Side-chain swaps in a minibinder against a mycobacterial ANTAR domain protein

An arginine stood out at this site, its long, positively charged side chain set in a helix that also carried acidic and hydrophobic residues. It belonged to the target, an ANTAR domain-containing protein from Mycobacteriaceae. Every structure and binding effect described here was predicted by computer, and none was measured.

The target sequence, possibly one domain of the protein: MTTPSRREDPSSRRMIDLATGMLMGLRGCSERDAFDDLVKAVHETGIGPAALATALVHLVGGERDGVPHQTEAALVWGHLLPARVASAAVAE

The starting minibinder, 68 residues long: SNEEEDRGLTKRQRIEKRLNIVLFLIRMIYEEIKNSPPGNWGAAWLVGQLLMSLAEAIRDLIIEIFFN

A model of the two together, with the target as the first chain:
Amino acid sequence: MTTPSRREDPSSRRMIDLATGMLMGLRGCSERDAFDDLVKAVHETGIGPAALATALVHLVGGERDGVPHQTEAALVWGHLLPARVASAAVAE
Amino acid sequence: SNEEEDRGLTKRQRIEKRLNIVLFLIRMIYEEIKNSPPGNWGAAWLVGQLLMSLAEAIRDLIIEIFFN
């Protein structure tokens, strides 16, 4: 097995770890609480944990172009982002 | 926050909410095992993380039933 989809479609673990770390910083919470926040978001949206984690990472990173599930990630976590409006403005 | 959402709930509603989280975690674990992506390393790790979350959710459910 190769990892070409992992380079262009990052591995589930890496993206989930990044998203968890970002949520720890955004919420000021433990790693476990951040992971549980991601699980709650999976429950609310029906979107898989790796995909939703990826969407959060791109949302936090200020992605210019829309990414899959960006709207759902913004609905769940947009209130935590002090620069959320700036990120949307940059995407124009 | 979750705390404000919980303030309006009865004990039975809080128990139902916690039970739904437990059942959802069990489903997530089952789906991940059943539909493991290529390589399976990420799936094994994720199942482990979900099992830790499940244990905590069960603990919280028990606390809600018997101690609140």

Each candidate was made from, and compared with, the best design so far, called the current lead. Swaps were always in the binder. The first lead was the starting design, which could not be placed reliably on the target, so its contacts were unknown.

1. The first candidate combined F24I in binder helix 2 with L46F in helix 3, removing one aromatic ring and adding another. It ranked worse than the current lead. Its position on the target was also uncertain, so no contact could explain the drop.

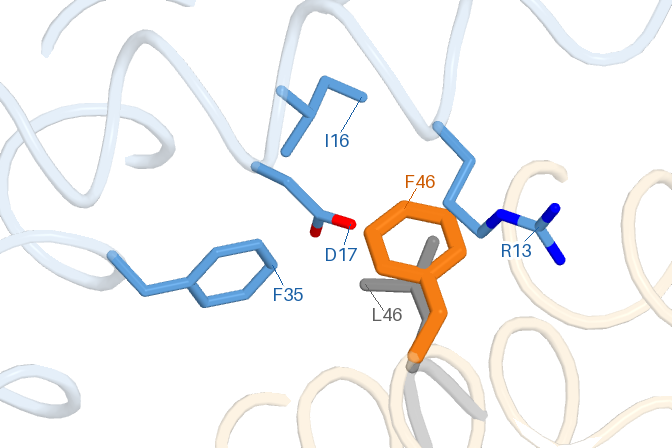
L46F near target R13, I16, D17 and F35, with the old binder laid onto the new pose, the old side chain in gray, the new one in orange and target residues in blue. Only one of the repeated predictions is pictured each time, with dashes for its possible hydrogen bonds; the text follows the consensus of the predictions, so the two can differ.

2. L25K put a positive charge in place of a hydrophobic side chain in helix 2, while E56W exchanged an acid in helix 3 for a bulky indole. The pair was predicted to impair binding, and no dependable complex emerged to show why.

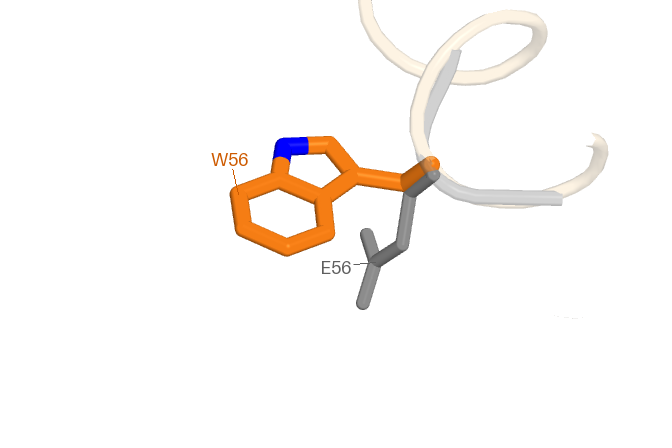
E56W, with the old binder laid onto the new pose and no target residue near enough to draw.

3. F24I returned, this time with L46M, which replaced a branched side chain with a more flexible one. Both positions stayed hydrophobic, yet the swaps were expected to reduce affinity. Shape may have mattered, though there were no trustworthy contacts to support that idea.

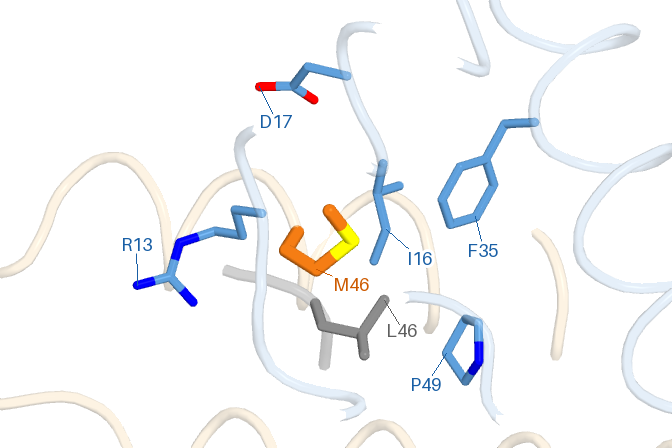
L46M with target R13, I16, D17, F35 and P49.

4. F24V shrank the same phenylalanine further, and E56R reversed a charge in helix 3. This candidate ranked worse. It had no settled placement, and the effects of its two swaps could not be separated.

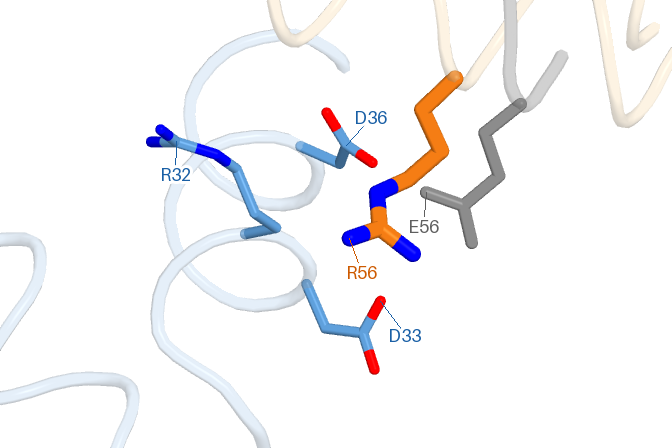
E56R beside target R32, D33 and D36.

5. Within helix 3, W45E traded a large aromatic surface for a carboxylate, and E56Q turned an acid into a neutral amide. Together they were predicted to impair binding, although net charge was unchanged. The interface remained unresolved.

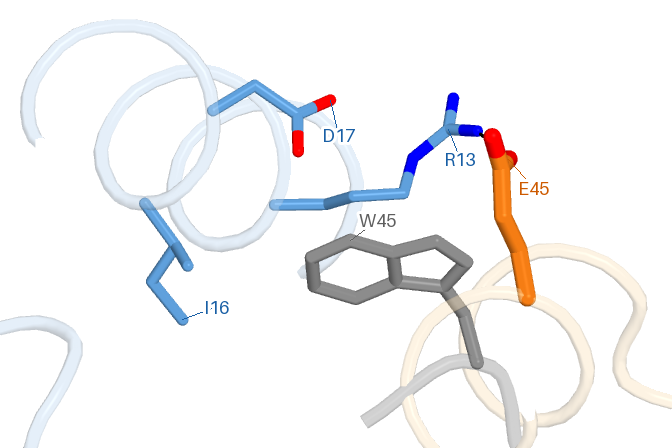
W45E with target R13, I16 and D17.

6. L46E made a leucine position acidic, while E56N introduced a shorter, uncharged side chain. Reduced affinity was expected. Burying a carboxylate is generally costly, but the model was too uncertain to say whether that happened here.

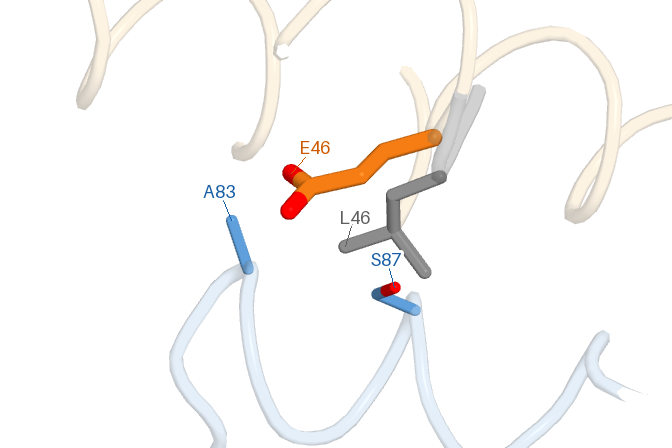
L46E near target A83 and S87, with the old binder superimposed on the new pose.

7. A44E and S53K replaced two small residues of helix 3 with longer ones of opposite charge. The result ranked worse than the current lead, with no reliable contacts to account for it.

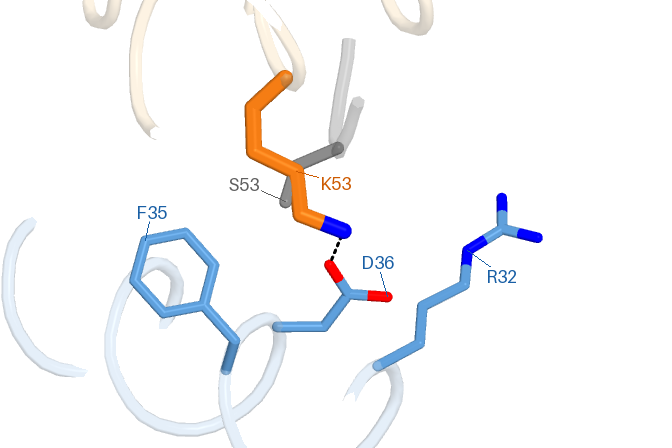
S53K beside target R32, F35 and D36.

8. F24Y added a hydroxyl to the ring in helix 2, and M52S cut a methionine in helix 3 down to a small polar residue. These swaps were predicted to impair binding. The binding geometry stayed undefined, leaving the cause open.

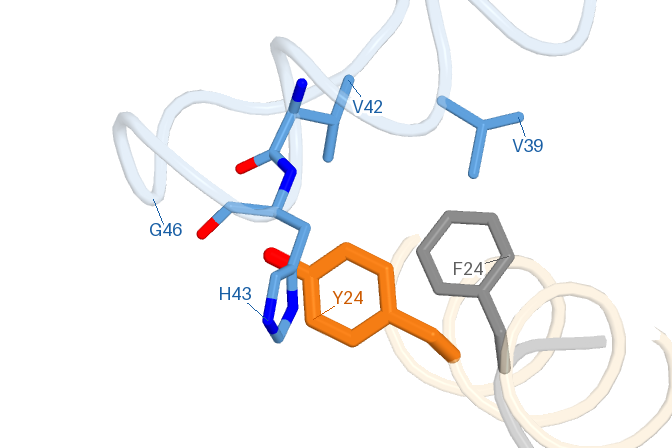
F24Y near target V39, V42, H43 and G46, with the old binder overlaid on the new pose.

9. N2W placed a tryptophan in the binder's N-terminal loop, and L50M made a hydrophobic side chain in helix 3 more flexible. The candidate ranked worse, and neither new residue could be assigned a partner.

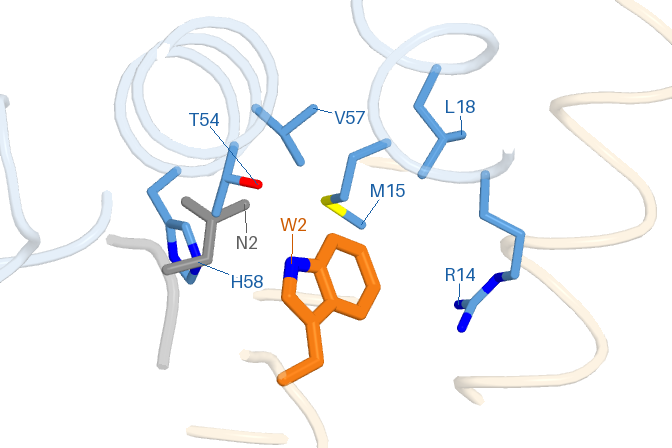
N2W near target R14, M15, L18, T54, V57 and H58, with the old binder laid onto the new pose.

10. W45D and Q49M altered successive turns of helix 3, making one acidic and the next less polar. The combination was expected to reduce affinity. Loss of the indole, as in candidate 5, was a possible cause, but neither candidate tested it alone or gave a credible interface.

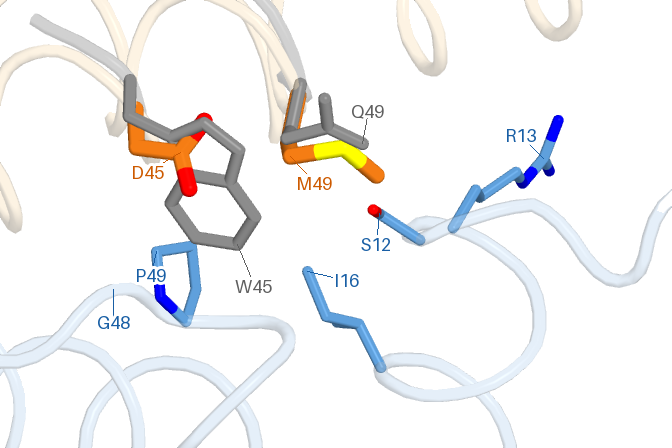
Q49M and W45D near target S12, R13, I16, G48 and P49, with the old binder superimposed on the new pose.

11. N40D added a negative charge to the loop before helix 3, and A55R added a positive one within that helix. Predicted binding was about the same, and the placement was still uncertain. The starting design remained the current lead, with none of the swaps so far retained.

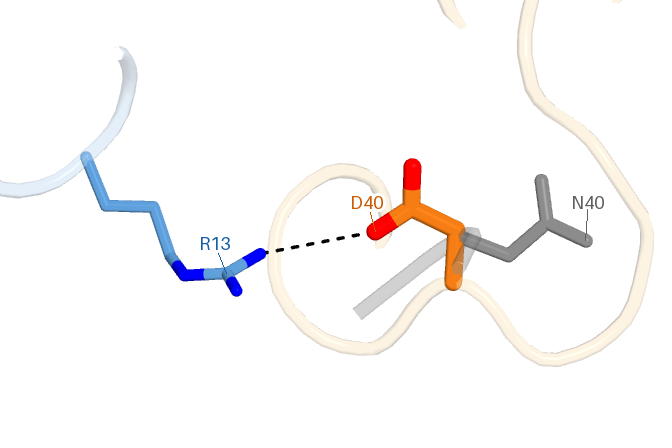
N40D with target R13.

12. G42D gave a glycine position early in helix 3 an acidic side chain, and E56R again reversed the charge farther along. Neither old residue had known contacts. This candidate ranked far better and became the current lead, carrying both swaps forward. Binder D42 hydrogen-bonded to target S11 and lay against R13. Binder R56 formed salt bridges with target D33 and D36 and rested on R32, despite their like charges. The two aspartates probably offset that repulsion, letting helix 3 meet complementary charges at well-separated points. E56R could not take the credit alone, since it had ranked worse when paired with F24V.

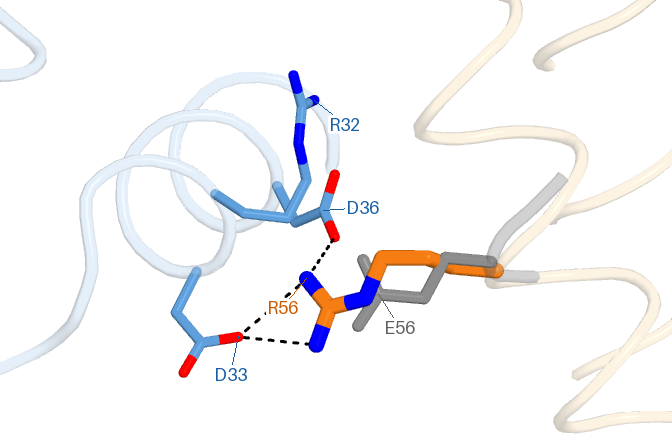
E56R with target R32, D33 and D36.

13. L50I moved the branch point of a leucine that touched target F35. S53N enlarged a serine that hydrogen-bonded to target R32 and D36. The pair was predicted to impair binding severely and was discarded. The binder no longer had a well-defined position, which suggested that this stretch of helix 3 fitted too closely to accept one or both changes in shape.

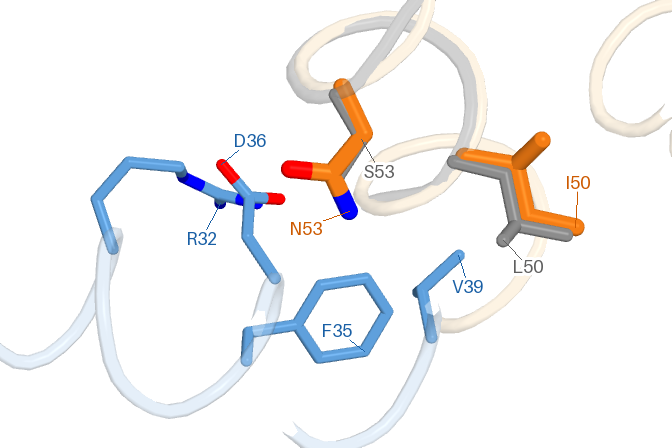
S53N and L50I near target R32, F35, D36 and V39, with the candidate laid onto the earlier design's pose.

14. Q49Y replaced a glutamine that hydrogen-bonded to target R32 and leaned on F35. R56Q replaced the arginine that contacted target R32 and paired with D33 and D36. Affinity was expected to fall sharply, so the current lead stood. No new contacts could be assigned. A neutral glutamine cannot form salt bridges, and the tyrosine may have crowded its neighbors, so either swap could have been responsible.

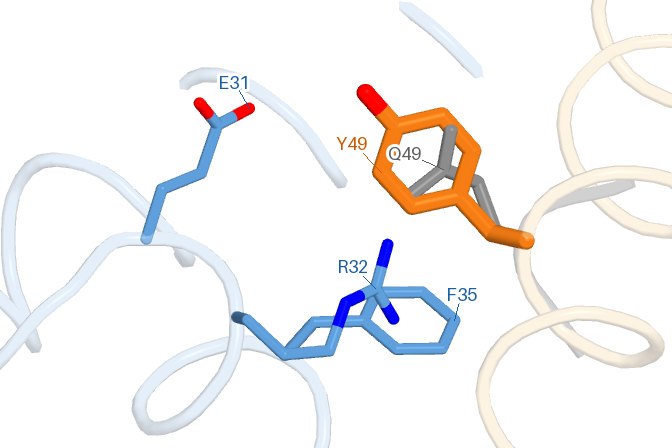
Q49Y near target E31, R32 and F35, with the candidate overlaid on the earlier design's pose.

15. M28Y put a ring where methionine had nestled against target V42 and P49. W45F shrank the aromatic group lying across target R13, I16 and D17. The candidate ranked far worse and was set aside. It could not be placed with confidence, but plausibly tyrosine was too bulky for the methionine's space, or phenylalanine covered too little of the tryptophan's.

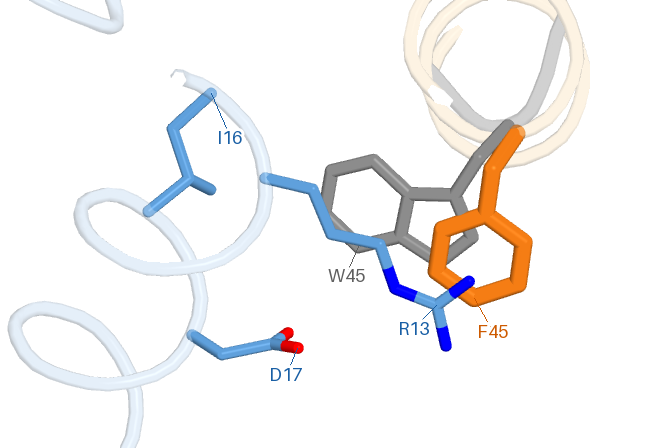
W45F near target R13, I16 and D17, with the candidate superimposed on the earlier design's pose.

16. I21Y enlarged a helix 2 residue that had no consistent contact with the target, and M52I changed a methionine that touched target R32. The swaps were expected to enhance affinity greatly, and both passed into the new current lead. Binder Y21 lay against target K40 and H43, while binder I52 kept the contact with R32. Target V39 now met binder L50 instead of L25, and binder W45 lost its contact with target D17. The tyrosine's longer reach probably extended the interface, since an aromatic ring suits both a lysine's aliphatic stem and a histidine ring. The stiffer isoleucine at position 52 may also have contributed.

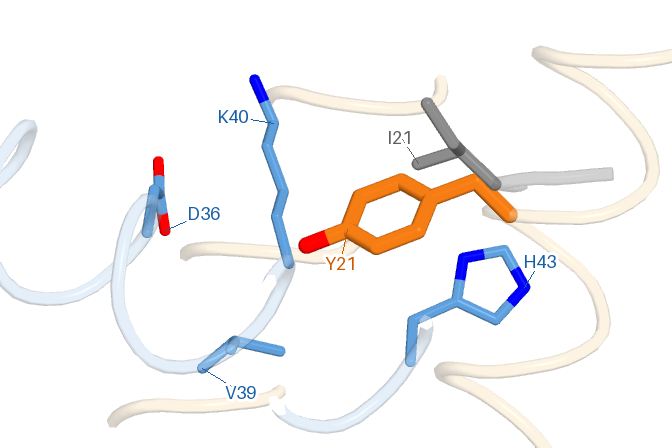
I21Y with target D36, V39, K40 and H43.

17. D42L removed the charge from the residue resting on target R13. S53E put an acid in place of the serine that hydrogen-bonded to target D36. A large impairment of binding was predicted, and neither swap was kept. With no reliable complex, the reasons could only be inferred: leucine offered no attraction to the positive charge of target R13, and glutamate would bring bulk and a like charge toward target D36.

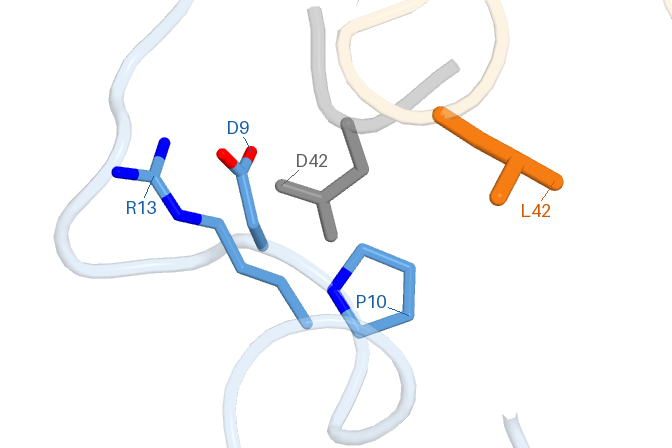
D42L near target D9, P10 and R13, with the candidate laid onto the earlier design's pose.

18. Y21A removed the ring that met target K40 and H43, and I52M restored methionine where isoleucine had touched target R32. This candidate ranked worse, leaving the current lead in place. Neither new residue held a steady contact, and target V39 switched back from binder L50 to L25. That reversal supported the value of Y21 and I52 as a pair, though it did not separate their contributions.

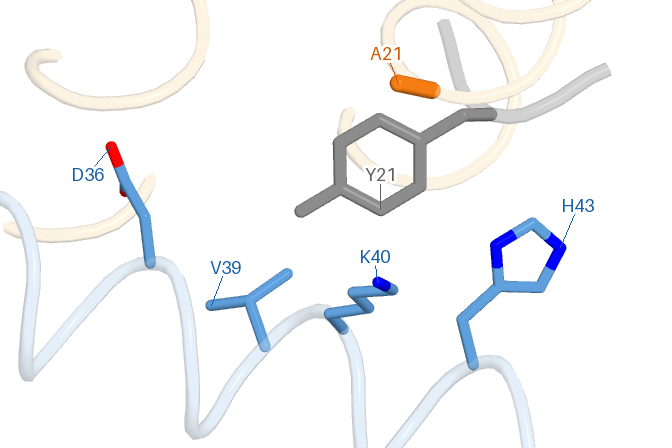
Y21A with target D36, V39, K40 and H43.

19. F24Y added a hydroxyl to the ring touching target V42 and H43. Q49M replaced the glutamine that hydrogen-bonded to target R32 and contacted F35. The candidate ranked about the same, so the current lead was retained. Binder Y24 kept the same partners, and binder M49 still touched target F35 while making a backbone hydrogen bond with R32. Binder Y21 also reached target V39, and binder S53 gained a hydrogen bond to target R32. Both swaps seemed to preserve the existing fit, and the extra contacts brought no clear predicted benefit.

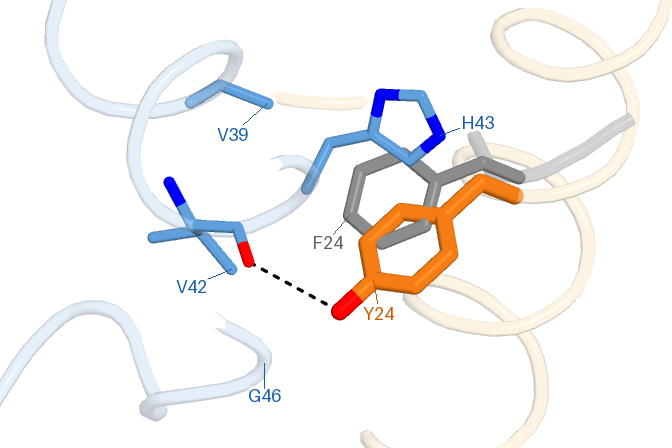
F24Y with target V39, V42, H43 and G46.

The best design overall was candidate 16, which carried I21Y, G42D, M52I and E56R. It ranked far better than the start, and its interface was predicted with confidence.

Its sequence: SNEEEDRGLTKRQRIEKRLNYVLFLIRMIYEEIKNSPPGNWDAAWLVGQLLISLARAIRDLIIEIFFN

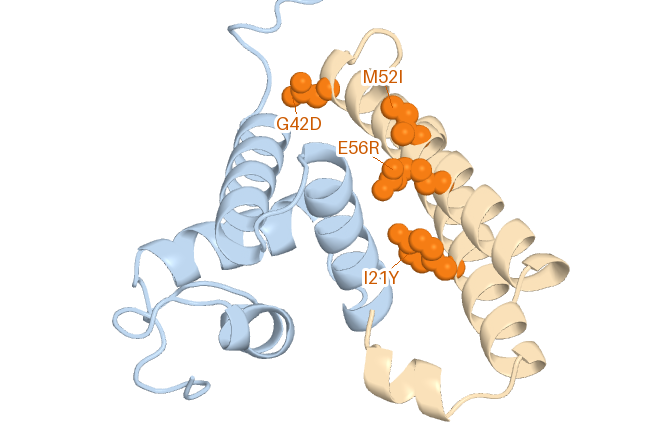
The whole final complex, with the target in pale blue, the binder in pale orange and the side chains that differ from the start as orange spheres.

The predictions favored a binder that presented two helices, with a hydrophobic center flanked by complementary charges. On helix 2, they favored aromatic residues at positions 21 and 24: tyrosine against target K40 and H43, and phenylalanine or tyrosine against target V42 and H43. A flexible methionine at binder position 28 covered target V42 and P49. On helix 3, the broad ring of W45 lay on target R13 and I16, and the leucines at positions 46 and 50 met target F35, with L50 also reaching target V39. Binder position 49 accepted glutamine or methionine, both slender and flexible, beside target R32 and F35.

Around that center, the favored binder residues were an acidic D42 near target R13, a hydrophobic I52 against target R32, a small polar S53 bonded to target D36, and a positive R56 paired with target D33 and D36. The predictions disfavored designs that shrank the aromatic residues at binder positions 21, 24 or 45, put tyrosine at 28 or 49, replaced the leucines at 46 or 50, enlarged S53, or removed the charge at 42 or 56. Because every swap came with a partner, these cautions applied most firmly to the combinations tried.